# Mutations in an antibody Fv against PTS lactose transporter subunit IIB

The target was PTS lactose transporter subunit IIB from Eubacteriales.

Target sequence: MKTIMTVCGTGLGSSFVVEMNIRGLLGKWGLSDQYQTIHGAVYEVNENDADYFVVAKDLEDIMRGFPNLVILNSIIDEEELEEKLYKALNGE

Starting Fv: VH: QITLKESGPTLVKPTQTLTLTCTFSGFSVSTIVMRASWIRQPPGKALEWLASISYRDYNINNPSLKSRLTVTKDTSKNQVVLTMTNMDPVDTATYYCARLHSSGPSDNDFDIWGQGTLVTVSS VL: DIQMTQSPSSLSTSVGDRVTITCRASQDVLIVLAWYQQKPGKAPKLLIYAGKFLGSGVASRFSGSGSGTDFTFTISSLQPEDVATYFCQQSFDYPITFGQGTKLEIK

The two are predicted to dock like this:
Amino acid sequence: MKTIMTVCGTGLGSSFVVEMNIRGLLGKWGLSDQYQTIHGAVYEVNENDADYFVVAKDLEDIMRGFPNLVILNSIIDEEELEEKLYKALNGE
Amino acid sequence: QITLKESGPTLVKPTQTLTLTCTFSGFSVSTIVMRASWIRQPPGKALEWLASISYRDYNINNPSLKSRLTVTKDTSKNQVVLTMTNMDPVDTATYYCARLHSSGPSDNDFDIWGQGTLVTVSS
Amino acid sequence: DIQMTQSPSSLSTSVGDRVTITCRASQDVLIVLAWYQQKPGKAPKLLIYAGKFLGSGVASRFSGSGSGTDFTFTISSLQPEDVATYFCQQSFDYPITFGQGTKLEIK
Repeated sequence: MKTIMTVCGTGLGSSFVVEMNIRGLLGKWGLSDQYQTIHGAVYEVNENDADYFVVAKDLEDIMRGFPNLVILNSIIDEEELEEKLYKALNGE
Repeated sequence: QITLKESGPTLVKPTQTLTLTCTFSGFSVSTIVMRASWIRQPPGKALEWLASISYRDYNINNPSLKSRLTVTKDTSKNQVVLTMTNMDPVDTATYYCARLHSSGPSDNDFDIWGQGTLVTVSS
Repeated sequence: DIQMTQSPSSLSTSVGDRVTITCRASQDVLIVLAWYQQKPGKAPKLLIYAGKFLGSGVASRFSGSGSGTDFTFTISSLQPEDVATYFCQQSFDYPITFGQGTKLEIK
């Protein structure tokens, strides 16, 4: 079981919405039993909390060096999320 | 079964410091992505979120009360402690501890609450 | 701060009636809104999360809808045990804020 964590700046709402969209994609791909999801804010996150981290572009520098980091230009762009997450989970 | 229980004084004089303890049973205060939270409700009024402490001991306080609030965690006792300075009669309320959880079916909401404790502030 | 405004503040209706309560956020909270039931002398109980999903063990007569700034909570057929105060709450951004509550009574 691997963990995907979404991270946002100060609130919890943005990372929660991205997490829900990721769960939808995992369902679409038949991977819901292989990955679990959590969400949080940048001030509480640690590199060891997950196997994959999904963040918006404004957190790129702060999160640099985190494992399997996925950078989104827009948290509401579901096609971007699908493309980038699919590549990350397949070793891109 | 997960339960939360508030304990502490029920009567405080103006200017005194209030200390309340929340004891978790059936669940660890150190669980990843969990936040222990304090919420109060003056009689007949809306709930007001006071503060949360993260699983990594990061405090977020309501800005309106920021300098008056301290939340600490004692993992050996599975407890969270609220300290609120300079109490005033307007702070009379029922004080709740609650769990805010960032994973699972009730994600991002207060899914488990203590029974609450009424704290009266009067001279 | 995101202010939550509920309407109505109180409501008296009959068993079996449909109950509708609204909540308006002062800013866009996307779908990050919950509804709670609170009975006298008791802690709140989570009923609806993310605007529309039922909490664990919550009866299907309760429902929620809306997104952005306007949200609706509905009891499809009021039961005697539903006498309580109902609150909305956003957790999109800090500080977490609650509506002032709607007190529901039976005629």

All structures and binding outcomes described here were computed predictions, and none was measured experimentally.

## The heavy-chain loops and their light-chain neighbours

The first mutant combined H:S102Y, L:V32W and L:F53T, and came out far behind the starting design in the prediction. (H: and L: mark the binder's heavy and light chains, each numbered sequentially; target residues have no prefix.) In CDR-H3, H:S102 had formed a backbone-to-backbone hydrogen bond with target H39. L:V32 in CDR-L1 had rested against target G13 and F16, and L:F53 in CDR-L2 against M20. The mutant could not be placed reliably on the target. The larger rings may have crowded the interface, but no single mutation could be blamed.

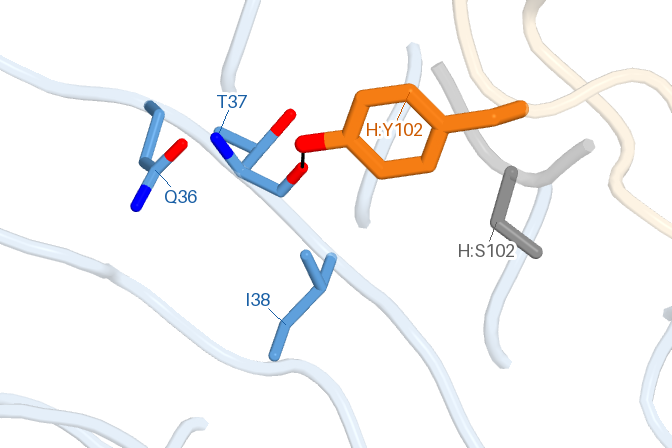
H:S102Y near target Q36, T37 and I38, with the old binder laid onto the new pose, the old side chain in gray, the new in orange and target residues in blue. Only one of the repeated predictions is pictured each time, with dashes for its possible hydrogen bonds; the description keeps to bonds found in a majority of the models.

H:I60H, in CDR-H2, made no appreciable difference to the prediction. Histidine kept the isoleucine's contact with target Y43 and added a hydrogen bond to it, which perhaps only repaid the cost of displacing water. The starting design remained the running best.

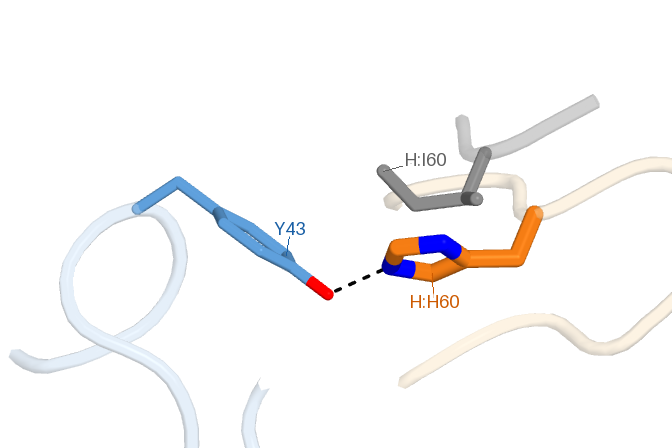
H:I60H beside target Y43.

## CDR-H1 between target L12 and E44

H:R35P had a large negative predicted effect. The arginine had lain against target L12 and formed a salt bridge with E44, whereas the mutant gave no dependable binding geometry. Proline cannot supply that charge and may also have distorted the backbone.

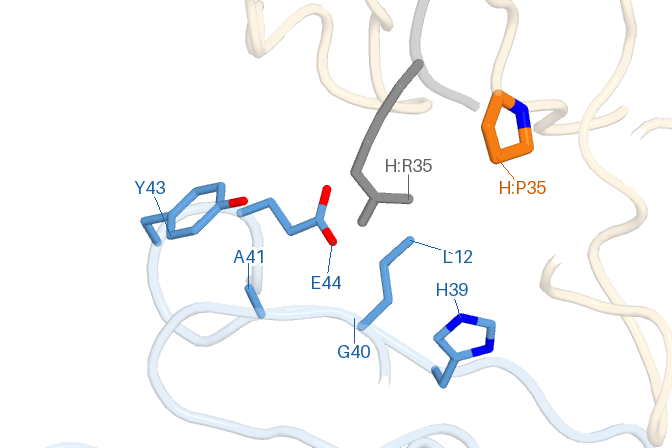
H:R35P with target L12, H39 and E44.

H:R35V came out behind the running best. Valine held no consistent contact with the target, probably because it was too short to reach L12 and had no polar group to offer E44.

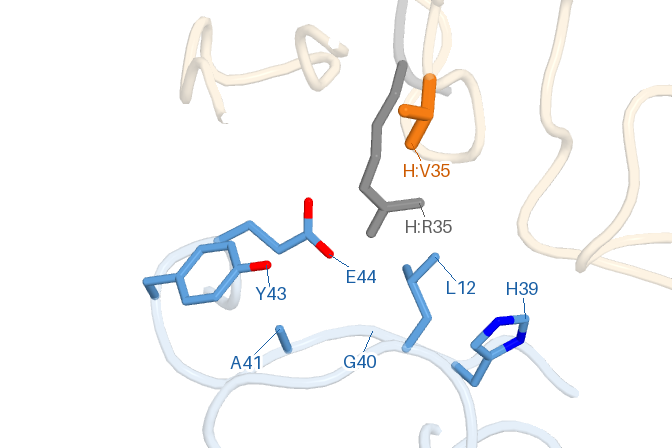
H:R35V with target L12, H39 and E44.

A mutant joining H:R35H to L:S91G and L:D93N fell far behind in the prediction. In CDR-L3, L:S91 had only grazed target L12 and G13, and L:D93 had grazed T10 and G11. No reliable complex emerged. Loss of the arginine's salt bridge was a plausible cause, although the light-chain mutations could have contributed.

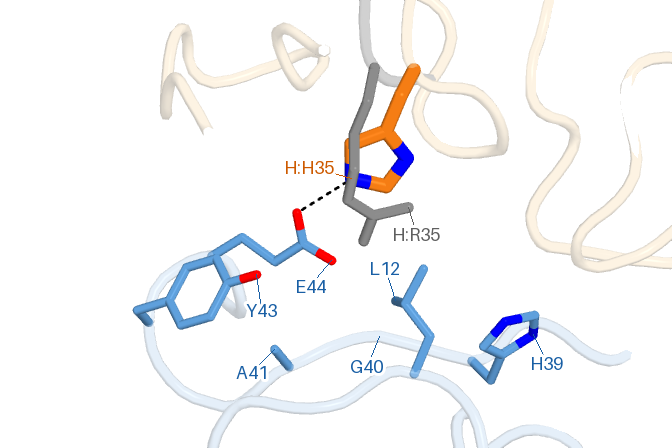
H:R35H near target L12, Y43 and E44.

H:R35Y came out about level with the running best. Tyrosine lay against target L12 and E44 and hydrogen-bonded to E44, while L:Y94 lost its contact with L12. This suggested that a long side chain able to donate a hydrogen bond could stand in for the positive charge. Arginine was nevertheless retained.

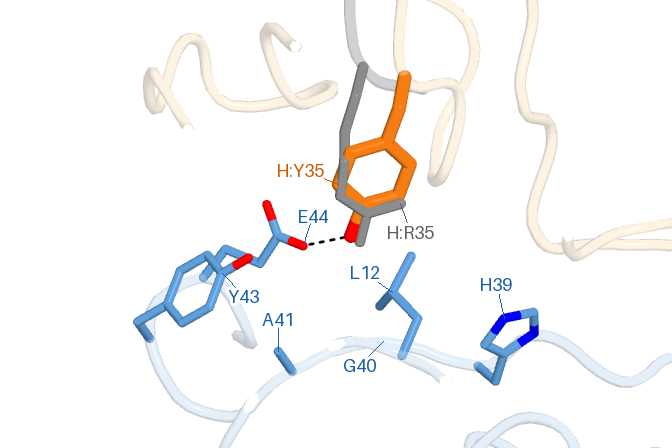
H:R35Y near target L12, Y43 and E44.

## CDR-L3 at the start of the target helix

The predicted effect of L:F92W was positive. Tryptophan preserved the backbone hydrogen bond and packing with target G13 and extended the contact to S14, although L:L30 lost touch with V17. The larger ring presumably covered the start of this helix more fully. This mutant became the running best.

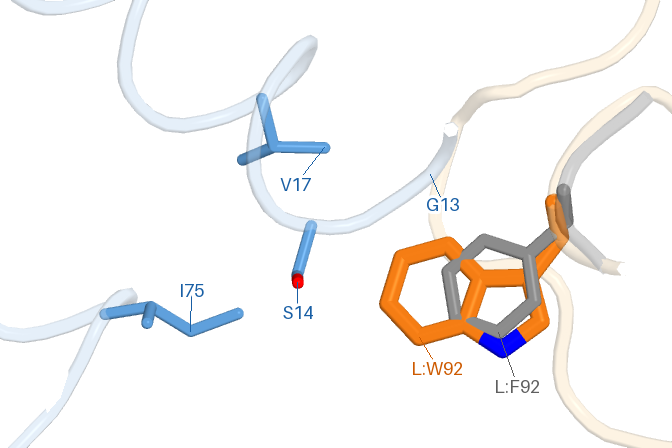
L:F92W with target G13, S14, V17 and I75.

## CDR-H2 and CDR-H3 around target H39 and E44

Together, H:S54K, H:L100Y and H:N108D came out far behind. H:S54 had only skimmed target E44, and H:L100 had skimmed L12; lysine now formed a salt bridge with E44, and tyrosine leaned on H39. However, H:D108 gave up the asparagine's packing against F16 and H39 and its hydrogen bond to H39. H:Y55 and H:R56 also lost their hydrogen bonds to the E44 backbone, and H:S102 its backbone pairing with H39. The new contacts apparently did not compensate.

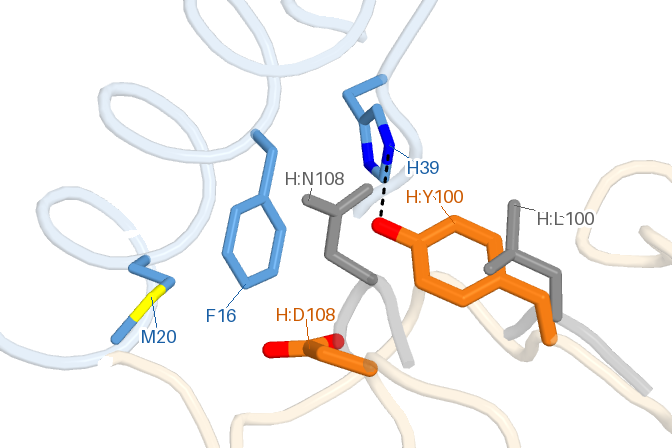
H:N108D and H:L100Y with target F16, M20 and H39, the old binder laid onto the new pose.

H:S102L moved ahead in the prediction and was carried forward with L:F92W. Leucine kept the backbone pairing and packing with target H39, despite losing the serine's side-chain hydrogen bond. Nearby, H:S103 gained contact with I38 and the H:G104 backbone bonded to R23. H:R35 also bonded to the T10 backbone, while H:V33 left I38. The benefit may therefore have come from the way the loops settled around leucine.

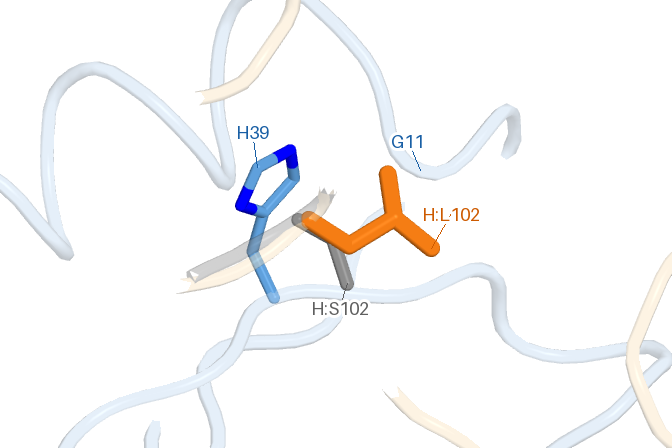
H:S102L with target G11 and H39.

The combination of H:S54Y, H:Y58A and H:N108S had a strongly negative predicted effect. H:Y54 still touched target E44 but lacked the hydrogen bond that serine made in the running best. H:A58 lost the tyrosine's contact with Y43, and H:S108 no longer held F16 or H39. Shortening these side chains probably removed useful packing, though their separate costs were unknown.

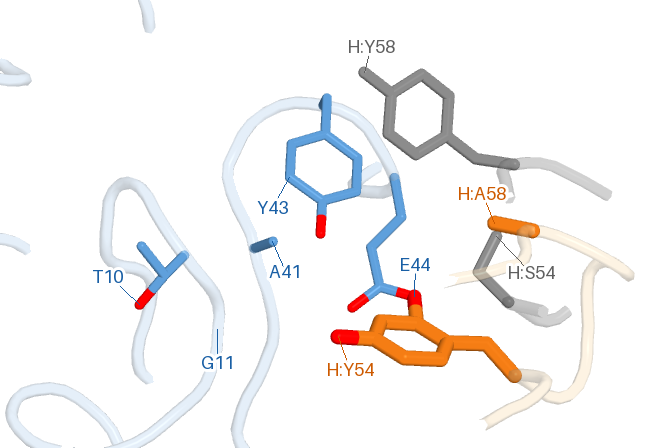
H:S54Y and H:Y58A near target A41, Y43 and E44.

## The CDR3 loops around target L12 and E19

With H:Y58W, H:D107F and L:I96R, the design came out behind. Tryptophan maintained the contact with target Y43. H:D107 had rested against F16 and H39 and formed a salt bridge with R23, while sitting near the like charge of E19; phenylalanine merely brushed F16 and H39. L:R96 exchanged packing on L12 for a hydrogen bond to the G11 backbone. CDR-H3 also lost its backbone pairing with H39 and its hydrogen bond to T37, suggesting a poorer fit along the target strand.

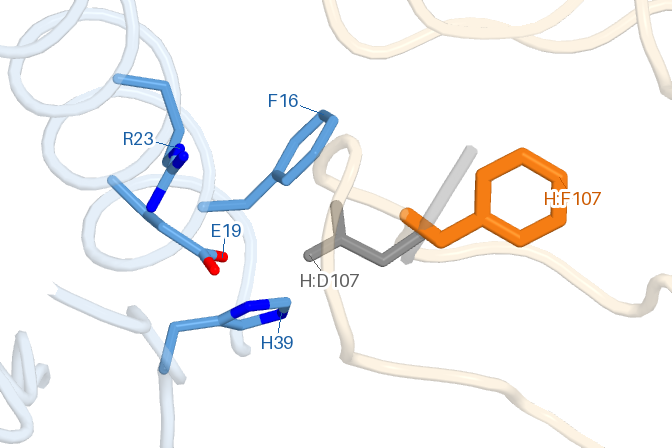
H:D107F among target F16, E19, R23 and H39.

On its own, L:I96Y in CDR-L3 had a negative predicted effect. Isoleucine had nestled against target L12, whereas tyrosine made only marginal contact. L:Y94 also shifted from L12 to G11, although H:R35 gained contact with L12. A compact aliphatic side chain seemed to suit this target leucine better.

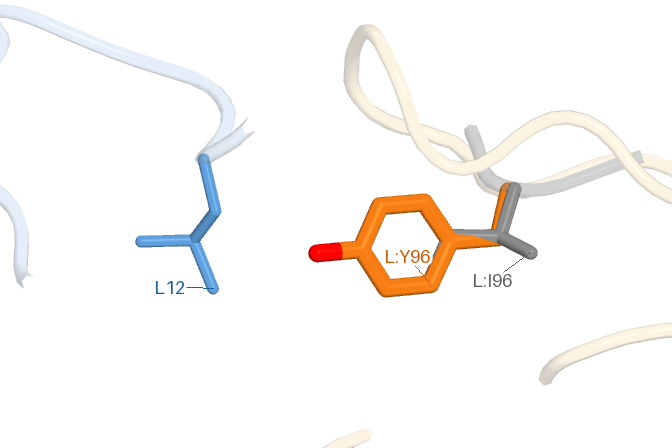
L:I96Y beside target L12.

The mutant carrying H:S54G, H:L100M and H:D107S came out ahead. Glycine gave up the serine's hydrogen bond to target E44, while flexible methionine settled against L12, which leucine had scarcely reached. H:S107 lost the salt bridge with R23 but hydrogen-bonded to E19, replacing a close approach of negative charges. H:R35 moved its hydrogen bond from the backbone of T10 to that of G11. Better packing and reduced repulsion were both plausible explanations, but neither was isolated. All three mutations entered the running best.

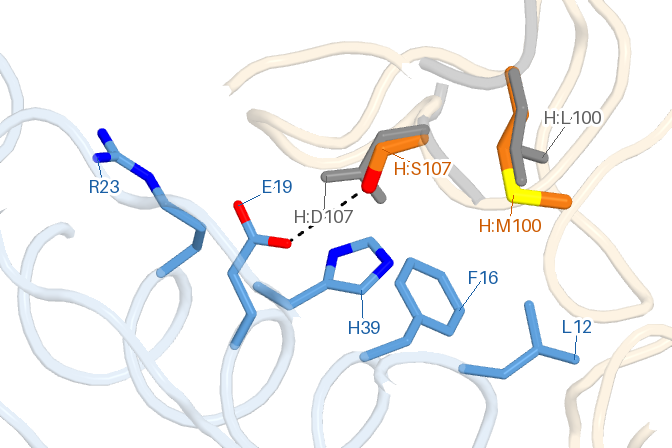
H:D107S and H:L100M with target L12, F16, E19, R23 and H39.

## The flanks at target E44 and M20

H:R35Y, H:Y58G and L:F53Y together fell behind in the prediction. H:Y35 replaced the salt bridge to target E44 with a hydrogen bond and lacked the arginine's contacts with G11. H:Y58 had by now spread over A41, Y43 and E44 and bonded to the T10 backbone; glycine offered only a backbone hydrogen bond to E44. L:Y53 stayed against M20. Since H:R35Y had earlier been neutral, removal of the H:Y58 ring was a reasonable suspect, although the background had changed.

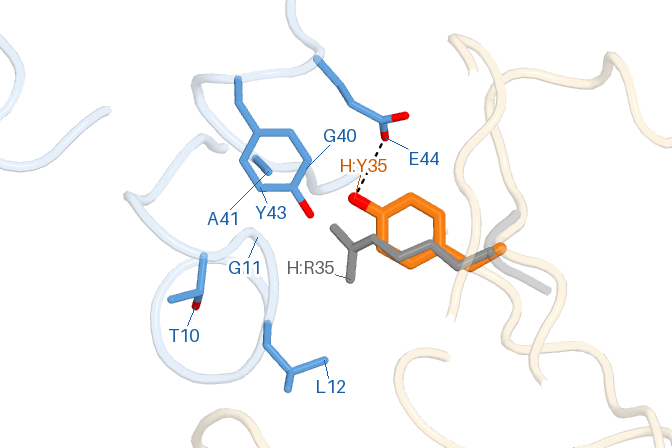
H:R35Y with target T10, G11, L12 and E44.

L:A50G, in CDR-L2, left the prediction essentially unchanged and was not carried forward. Alanine had touched target F16 and M20, whereas glycine only skimmed F16. The methyl group apparently contributed little.

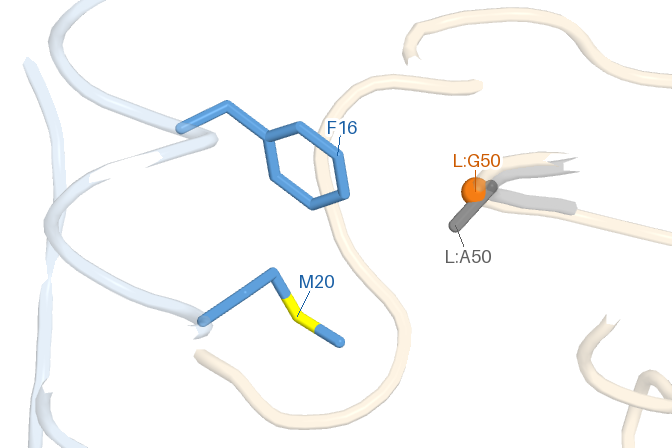
L:A50G beside target F16 and M20.

## CDR-H3 between the target helix and strand

The predicted effect of combining H:G54K, H:S107I and L:S91R was large and negative. Lysine formed a salt bridge with target E44, which glycine had hardly touched. Isoleucine traded the hydrogen bond to E19 for packing against F16, E19, M20 and R23. L:R91 reached F16 and bonded to H39, where serine had made little target contact. Meanwhile, H:R35 lost G11 and H:Y55 lost its backbone bond to E44. The contacts alone did not explain so large a drop; burying bulky, charged groups may have been costly.

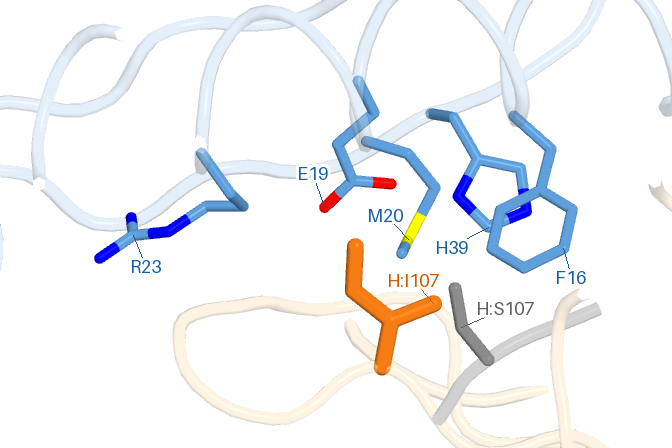
H:S107I among target F16, E19, M20 and R23.

H:L102Y came out far behind the running best. The leucine's hydrogen bonds and packing with target H39 disappeared, leaving tyrosine with only a glancing contact to E19. H:I32, H:V33 and H:Y55 also lost packing against M5, I38 and E44, respectively. The ring was probably too bulky for this site and displaced the heavy-chain loops.

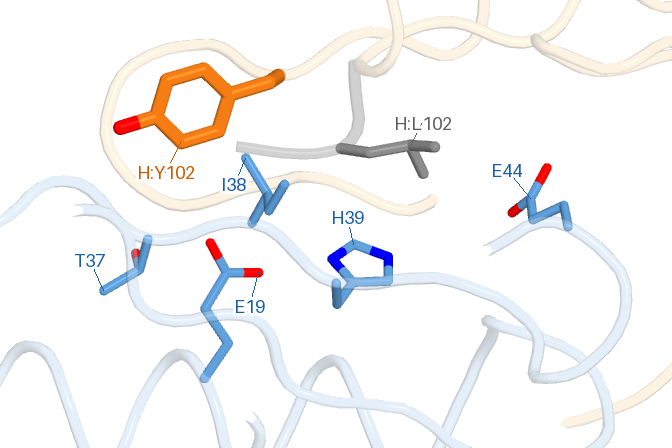
H:L102Y with target E19, T37, I38, H39 and E44.

## The overall best design and the target's preferences

The overall best design carried H:S54G, H:L100M, H:S102L, H:D107S and L:F92W. It came out far ahead of the starting design in the prediction, with a confidently modelled interface.

Final Fv: VH: QITLKESGPTLVKPTQTLTLTCTFSGFSVSTIVMRASWIRQPPGKALEWLASIGYRDYNINNPSLKSRLTVTKDTSKNQVVLTMTNMDPVDTATYYCARMHLSGPSSNDFDIWGQGTLVTVSS VL: DIQMTQSPSSLSTSVGDRVTITCRASQDVLIVLAWYQQKPGKAPKLLIYAGKFLGSGVASRFSGSGSGTDFTFTISSLQPEDVATYFCQQSWDYPITFGQGTKLEIK

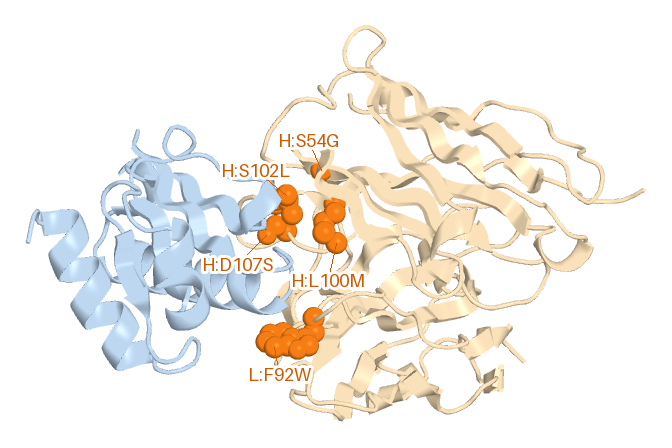
The whole final complex, with the target in pale blue, the binder in pale orange and side chains that differ from the start as orange spheres.

The predictions favored a binder anchored by backbone hydrogen bonds from H:102 to target H39 and from L:92 to G13, with leucine and tryptophan the best residues tried there. Target E44 was best served by a long hydrogen-bond donor at H:35, either arginine or tyrosine, while H:R56 paired with D49. Around target L12, aliphatic packing was favored, from L:I96 and possibly H:M100. Evidence from combined mutations also pointed, less firmly, to a small residue at H:54, tyrosine at H:58, a small neutral polar residue at H:107 facing E19, and asparagine at H:108 against F16 and H39.

The predictions disfavored valine or proline at H:35 and tyrosine at H:102 or L:96. Mutants with bulky residues at H:54 or hydrophobic ones at H:107 also fell behind, though always alongside other changes. Added salt bridges did not rescue mutants that lost existing backbone hydrogen bonds.